A helical minibinder against an Hsp90 activator homologue from Croceivirga radicis

The starting design was a 64-residue minibinder with three helices, the second of which lay against the target and supplied most of the interface. The target was an Activator of Hsp90 ATPase homologue 1/2-like C-terminal domain-containing protein from Croceivirga radicis.

Target sequence: MLNKDSFHLTRTANAQHTLLWETYTNPDHIKHWNYPSYDWKCIDIEVNLKEGGFFKCKLQSVKDDFLLEFNAVFNKVITNRLLDFTESYGRNFIMEFTPNENGCIIMHKADYESQNSVKVQQEYISLIIDNYITYSEKLQQSLL

Starting binder sequence: MKTKEEIIELIKEYADPQDRRARIIALLLNEAGRQGAPAEKIIKAAKNRFAKYPGVDELIKELQ

Predicted starting complex, target first:
């Protein structure tokens, strides 16, 4: 496994880093952004947010009756700042939340896997992160 | 006989390469195969989503 080959993504989000942490880690929020298009749903989300804890979810195809399972283990949890986790195929992921004056810098590292092109993996990861940021910014605005 | 993985790569090759949504859905169909979904179910889903692209129907027939 080429764990040293990874996608690096940086985004600026117009939301507080504490809210971005909450929307990334709370199942009640995750279900609203963790899907690639309207015909998929993220369901059965479980989060045990601590070192050695787990993340579980399922992606359900509404149309085609698929149910995909995704599992990960948290390697490091620094509240409001950093998540480091390994999913069940052995890929490592990092989310970093760096507050700035008017929002937060999101830095994401995602290991590649071999079964899909680099291009489509980058497209999927970017879509999901952008869904997450858009959801979070809308939530922040509703609280103002 | 082609493997599930070869089937999915061929379907992705024949889907519209400019359509990001189609590529991402093909990625998820590939994941379904990795998680043990039957090839005929994956082929049916691919046909439902990509059948209008040239060559996809013939590819699906070959896989069955």
């Amino acid at each position: 496994m080429l764990n040293k080959d990874s996608f690096h993504l940086t985004r600026t989000a117009n939301a507080q880093h504490t809210l971005l942490w909450e929307t990334y880690t709370n199942p009640d929020h995750i279900k609203h952004w963790n899907y690639p298009s309207y015909d998929w749903k993220c369901i059965d989300i479980e989060v045990n947010l601590k070192e050695g804890g787990f993340f579980k979810c399922k992606l359900q195809s509404v149309k085609d009756d698929f149910l995909l399972e995704f599992n990960a283990v948290f390697n490091k949890v620094i509240t409001n700042r950093l998540l480091d986790f390994t999913e069940s195929y052995g890929r490592n992921f990092i989310m970093e939340f760096t507050p700035n004056e008017n929002g937060c810098i999101i830095m994401h590292k995602a290991d590649y896997e071999s079964q899909n092109s680099v291009k489509v993996q980058q497209e999927y990861i970017s879509l999901i992160i952008d869904n997450y940021i858009t959801y979070s910014e809308k939530l922040q605005q509703s609280l103002l | 006989m082609k493997t599930k993985e070869e089937i999915i790569e061929l379907i992705k090759e024949y889907a519209d390469p400019q359509d990001r949504r189609a590529r991402i859905i093909a990625l998820l169909l590939n994941e379904a195969g990795r998680q043990g979904a039957p090839a005929e179910k994956i082929i049916k889903a691919a046909k439902n989503r990509f059948a209008k692209y040239p060559g996809v129907d013939e590819l699906i027939k070959e896989l069955q």

Near the beginning of the binder's helix 2, Arg20, Arg23, Ile24 and Leu27 faced a target helix carrying Lys119, Val120, Glu123, Tyr124 and Leu127. Binder Leu28 sat among target Pro36, Trp40, Leu68 and Tyr124. Further along, the contacts became more polar, with binder Asn30, Glu31, Arg34 and Gln35 engaging the target strand at Leu68 to Phe70 and the loop residues Tyr89, Glu113, Gln115 and Asn116.

Target Phe66, also in a loop, was surrounded by binder Leu29, Ala32, Ala37, Lys41, Ile42 and Ala45. From helix 3, binder Lys41 and Arg49 formed salt bridges with target aspartates, while helix 1 reached the target only through Lys12.

All structures and outcomes were computed rather than measured, with changes in binding read from a structure predictor's score for each interface. Each variant was compared with the baseline, meaning the best design up to that point.

Round 1 made the substitution Arg20Lys in helix 2, and the score was essentially unchanged. Both side chains rested against target Glu123. Lysine kept the positive charge and a long aliphatic stem, which apparently sufficed in this setting. The starting design remained the baseline.

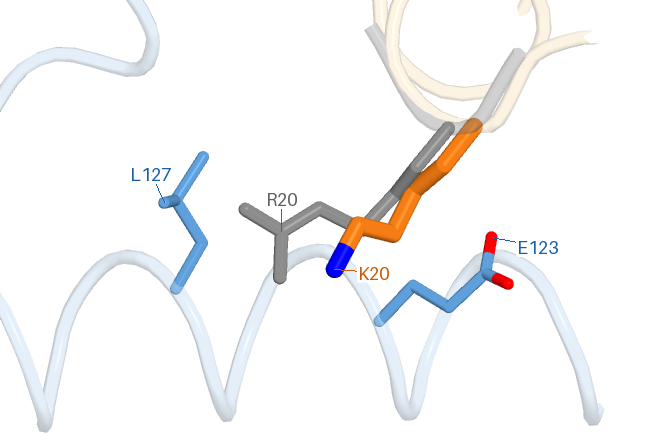
Arg20Lys near target Glu123 and Leu127, with the old side chain in gray, the new one in orange and the target's residues in blue. Here and below, any dashes link polar atoms that lie close in one sampled model; the text counts only contacts that most of the models share.

Round 2 tried Gln35Thr and gave a large predicted loss. Late in helix 2, the glutamine had lain against target Leu68 and Glu69 and hydrogen-bonded to the Glu69 backbone. The threonine variant could not be placed reliably on the target. A short, beta-branched side chain probably could not reach that backbone, and threonine is also less favorable in a helix.

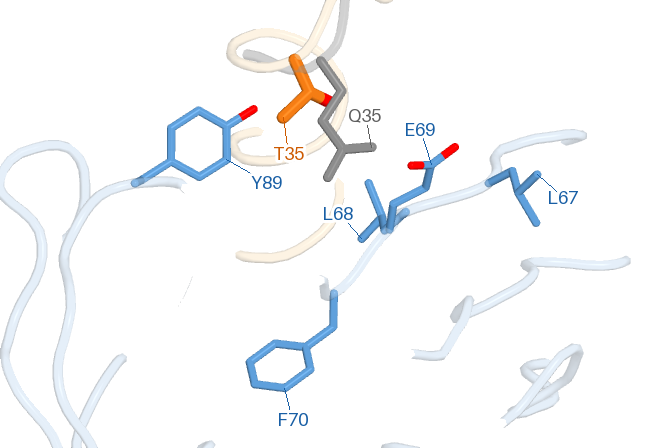
Gln35Thr beside target Leu68, Glu69, Phe70 and Tyr89.

In round 3, Arg23Asn scored about level with the baseline and was not kept. The arginine had formed a salt bridge with target Glu123, but it also sat near the positive charge of target Lys119. Asparagine hydrogen-bonded to Glu123 and touched target Val120, while binder Ile24 and Ile42 lost their respective contacts with target Glu123 and Phe66. Relief of the charge repulsion may have offset what was given up.

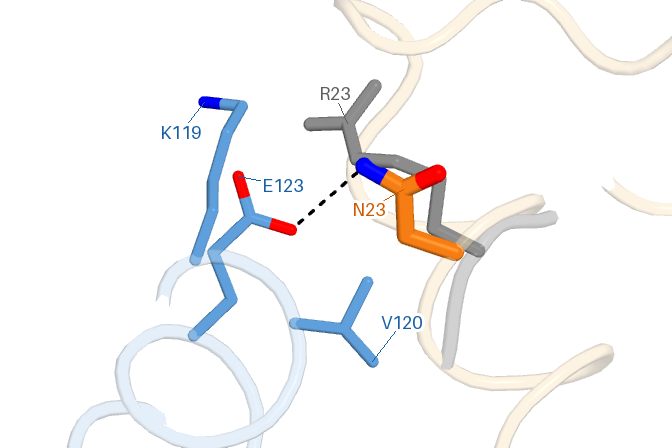
Arg23Asn with target Lys119, Val120 and Glu123.

Gln35Tyr, in round 4, was far inferior by the score. No dependable binding mode emerged, so there were no new contacts to read. Tyrosine had ample length, but its rigid ring was presumably a poor replacement for a flexible amide directed at the backbone of target Glu69.

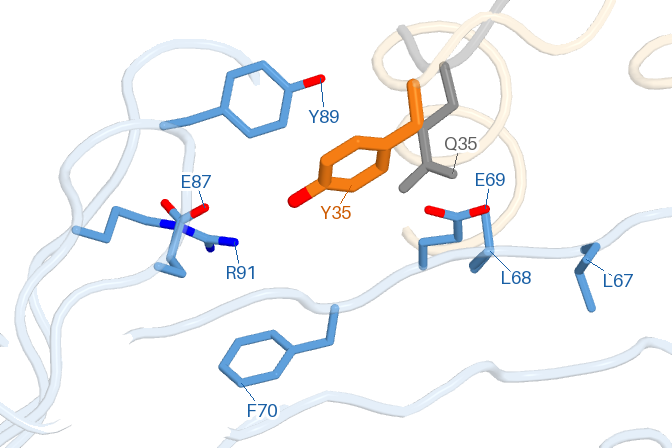
Gln35Tyr near the target strand from Leu67 to Phe70, with Glu87, Tyr89 and Arg91.

Round 5 introduced Lys12Arg in helix 1, with no appreciable predicted change. Arginine hydrogen-bonded to target Asn116 just as lysine had. Either long, basic donor seemed adequate there, and the baseline kept its lysine.

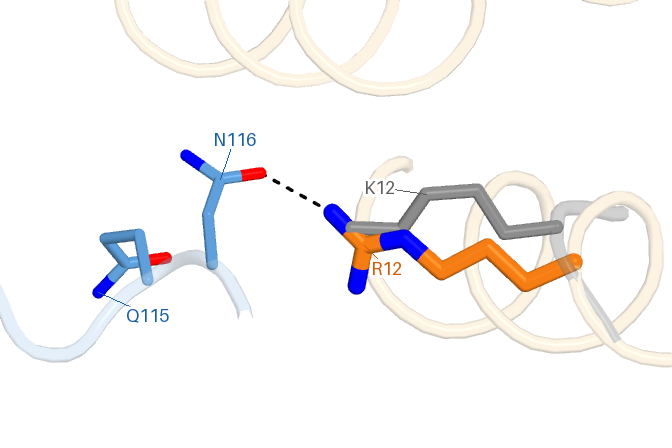
Lys12Arg next to target Gln115 and Asn116.

The round 6 variant, Gln35Arg, was expected to be a much weaker binder. Arginine is flexible and can donate hydrogen bonds, yet the prediction did not settle on a trustworthy complex. With a small, an aromatic and a charged replacement all faring badly, the likeliest reading was that glutamine's particular length and neutral amide suited the target strand at Leu68 and Glu69.

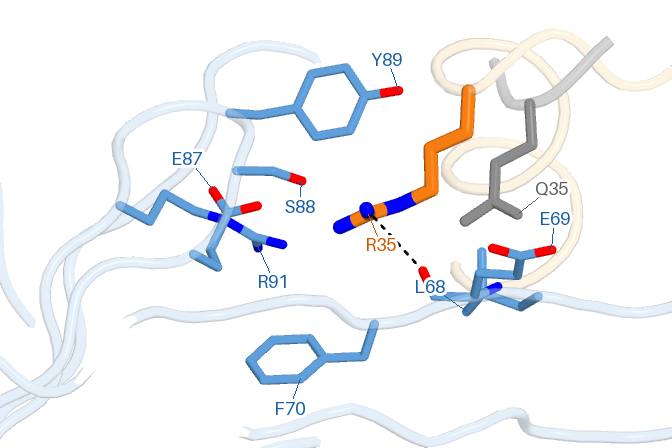
Gln35Arg among target Leu68, Glu69, Phe70, Glu87, Tyr89 and Arg91.

Round 7 tested Arg34Trp, which brought a large predicted loss. In helix 2, the arginine had lain along target Tyr89 and Gln115 and paired its charge with target Glu113. Tryptophan could not supply that salt bridge, and its bulk may have been hard to accommodate. The variant's position on the target was too uncertain to distinguish these explanations.

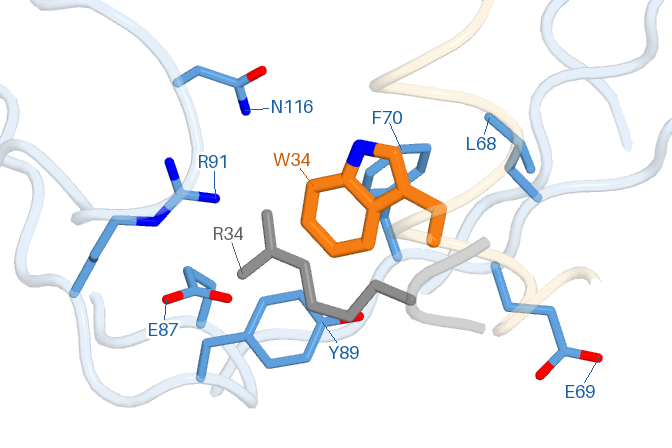
Arg34Trp overlaid on the baseline's pose, near target Leu68, Tyr89, Arg91 and Asn116.

Glu31Met followed in round 8 and was inferior by the score. The helix 2 glutamate had fitted against target Leu68, Phe70 and Tyr89 and accepted a hydrogen bond from the tyrosine. Methionine only grazed target Leu68 and Arg91. Although the surroundings were fairly hydrophobic, the hydrogen bond may have been what held a side chain snugly among them.

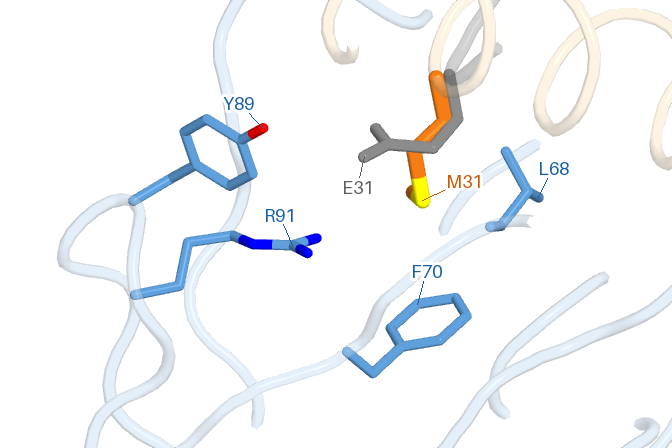
Glu31Met with target Leu68, Phe70, Tyr89 and Arg91.

Round 9, Ile42Val in helix 3, made little difference to the score and was not adopted. Valine maintained the isoleucine's contact with target Phe66, suggesting that this side of the pocket could spare one carbon.

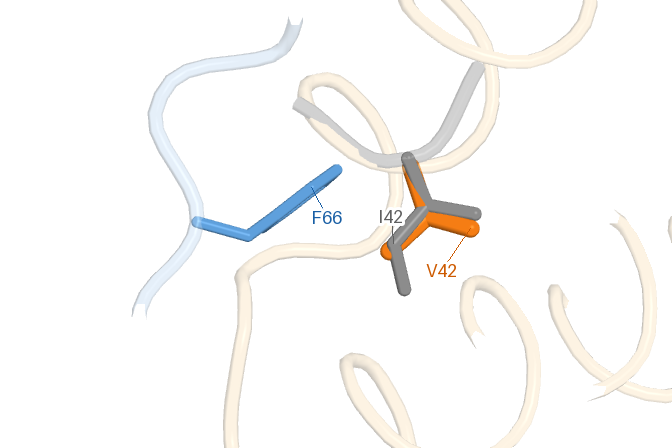
Ile42Val beside target Phe66.

In round 10, Leu10Ile was predicted to be neutral, and the baseline stood. Neither residue made a consistent contact with the target from this helix 1 position, so exchanging hydrophobic isomers had no evident way to alter the interface.

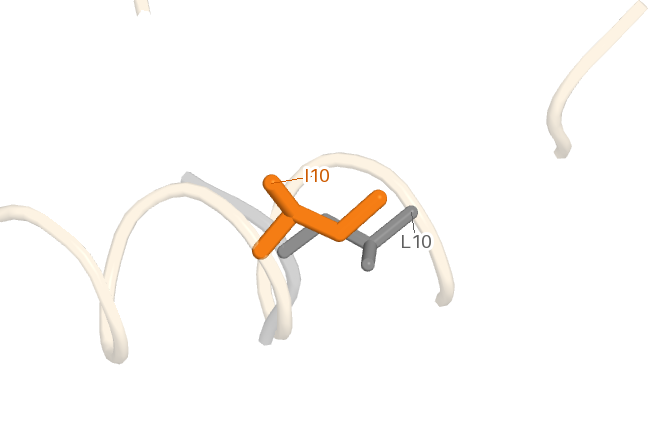
Leu10Ile, with no target residue near enough to be drawn.

With Arg34Leu, round 11 produced a design expected to bind much more weakly. Its docking was unreliable, leaving the leucine's contacts unknown. Leucine favors helices and is smaller than tryptophan, so bulk alone looked an unlikely explanation at this position. Both substitutions had removed the charge that paired with target Glu113.

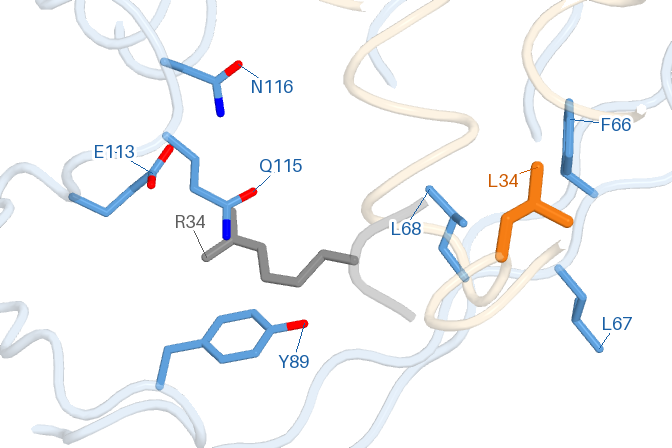
Arg34Leu superposed on the baseline's pose, with target Leu68, Tyr89, Glu113, Gln115 and Asn116.

Round 12 made Arg34Val, and the predicted loss was again large, with no well-defined arrangement of the two chains. Valine lacked both arginine's reach and its charge. Taken together, the three hydrophobic replacements suggested that the site needed a long stem alongside target Tyr89 and Gln115, ending in a positive group at target Glu113.

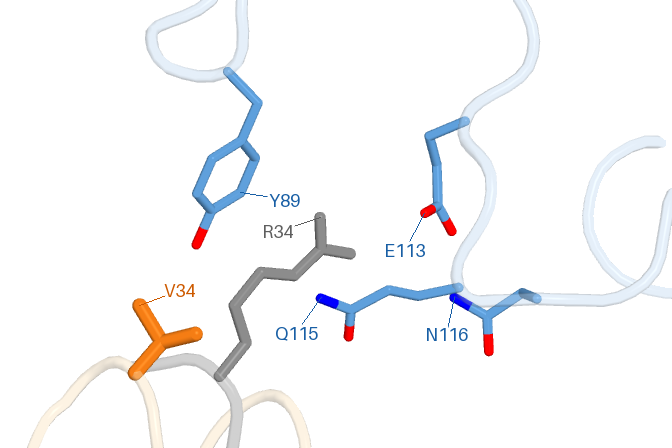
Arg34Val placed on the baseline's pose, beside target Tyr89, Glu113, Gln115 and Asn116.

Leu29Ala, in round 13, was inferior by the score. The helix 2 leucine had pressed against target Phe66, which alanine scarcely reached. Elsewhere, binder Ile24 lost contact with target Glu123, binder Leu28 with target Pro36, and binder Lys41 lost its hydrogen bond to the target Asp65 backbone. Binder Arg49 gained a hydrogen bond to target Ser61. Thinning the wall around the phenylalanine probably loosened the fit.

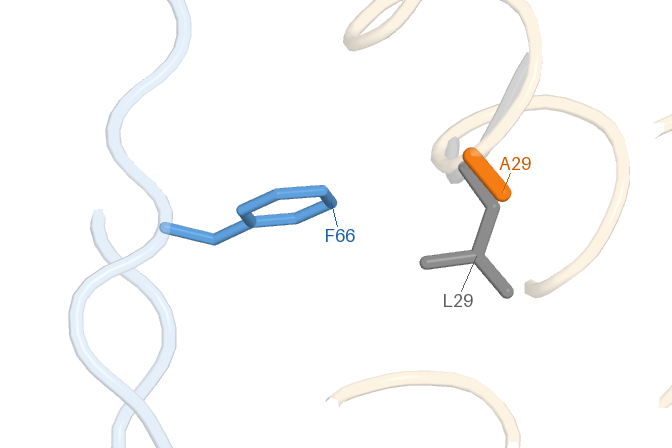
Leu29Ala next to target Phe66.

Round 14 introduced Arg49Gln in helix 3 and gave a large predicted gain. The arginine had formed salt bridges with target Asp39 and Asp64 and leaned on the latter. Glutamine instead hydrogen-bonded to Asp64, and neighboring binder Asn48 now did so too. Farther away, binder Arg23 came to rest against target Lys119. The hydrogen bond from binder Lys12 to target Asn116 disappeared, as did the contacts of binder Ile24 with target Glu123 and binder Leu28 with target Pro36.

Giving up salt bridges would ordinarily look costly, and the contacts did not fully explain the size of the gain. Exposed ion pairs often contribute little once desolvation is paid for, however, and the smaller amide may have let helix 3 settle more comfortably against the target's Asp64 loop. Arg49Gln was carried forward as the new baseline.

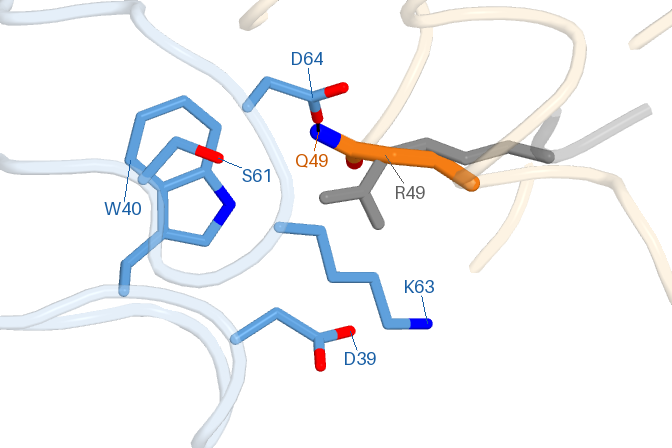
Arg49Gln with target Asp39, Trp40, Ser61, Lys63 and Asp64.

Round 15 applied Arg20Lys to this baseline, and the result was far inferior by the score. Lysine touched target Glu123 as arginine had, so the contacts offered no explanation. The same substitution had been neutral in round 1, a reminder that tolerance in one background need not transfer to another. Binder Arg20 stayed.

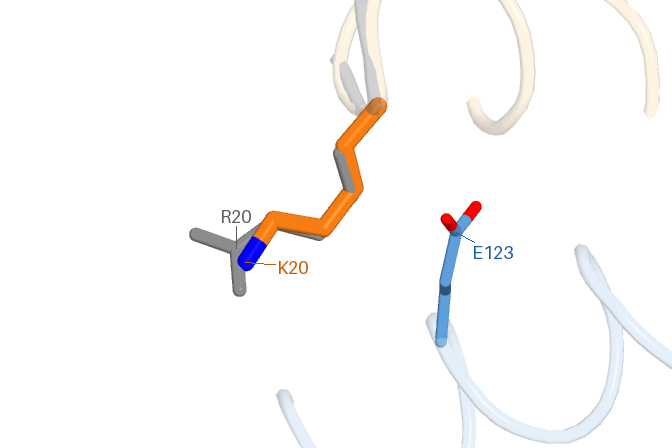
Arg20Lys beside target Glu123.

Asp16Glu, in round 16, was expected to make a stronger binder. The helix 1 aspartate had no persistent partner on the target, whereas glutamate formed a salt bridge with target Lys119. The charge was the same, so the extra methylene most likely supplied the necessary reach. This substitution joined Arg49Gln in the baseline.

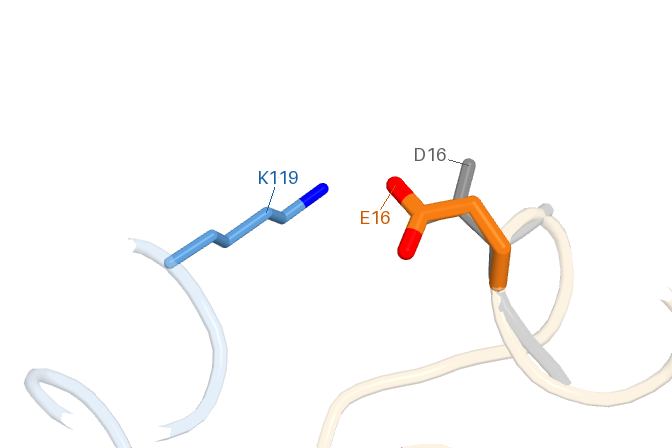
Asp16Glu with target Lys119.

Round 17 tried Arg21Leu in helix 2, which left the score about where it was. The arginine had made no lasting target contact, while leucine lay against target Ser37. Binder Gln49 picked up a contact with target Trp40 and a hydrogen bond to target Ser61, but binder Asn48 lost its bond to target Asp64. These changes may have cancelled out, and the substitution was not kept.

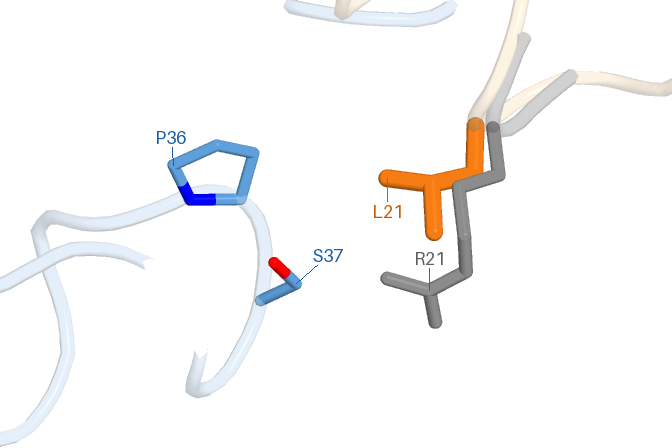
Arg21Leu near target Pro36 and Ser37.

The best design overall was Asp16Glu + Arg49Gln. It was far superior to the starting design by the score, and its interface was predicted with confidence.

Final binder sequence: MKTKEEIIELIKEYAEPQDRRARIIALLLNEAGRQGAPAEKIIKAAKNQFAKYPGVDELIKELQ

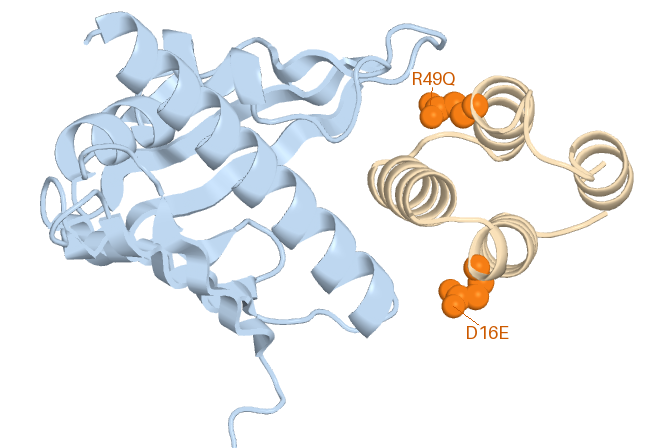
The final complex, with the target in pale blue, the binder in pale orange and the side chains changed by Asp16Glu + Arg49Gln as orange spheres.

For this target, the predictions favored a binder whose helix 2 carried a specific polar group of residues: Glu31 to hydrogen-bond with target Tyr89, Arg34 to pair with target Glu113, and Gln35 to reach the backbone of target Glu69. They also favored a full-sized hydrophobic side chain at binder position 29 against target Phe66, while position 42 accepted isoleucine or valine. Binder Ile24, Leu27 and Leu28 covered the hydrophobic surface around target Tyr124, and binder Asn30 bonded to target Gln115 and Asn116, although none of these was tested by substitution.

Around that center, the predictions preferred glutamine to arginine at binder position 49, facing target Asp64, and an acid long enough to reach target Lys119 from binder position 16. Arginine was the safer choice at binder position 20, whereas positions 10, 12, 21 and 23 each tolerated the one alternative tried. The changes they disfavored were hydrophobic replacements at binder positions 31 and 34, threonine, tyrosine or arginine at 35, and trimming Leu29 to alanine.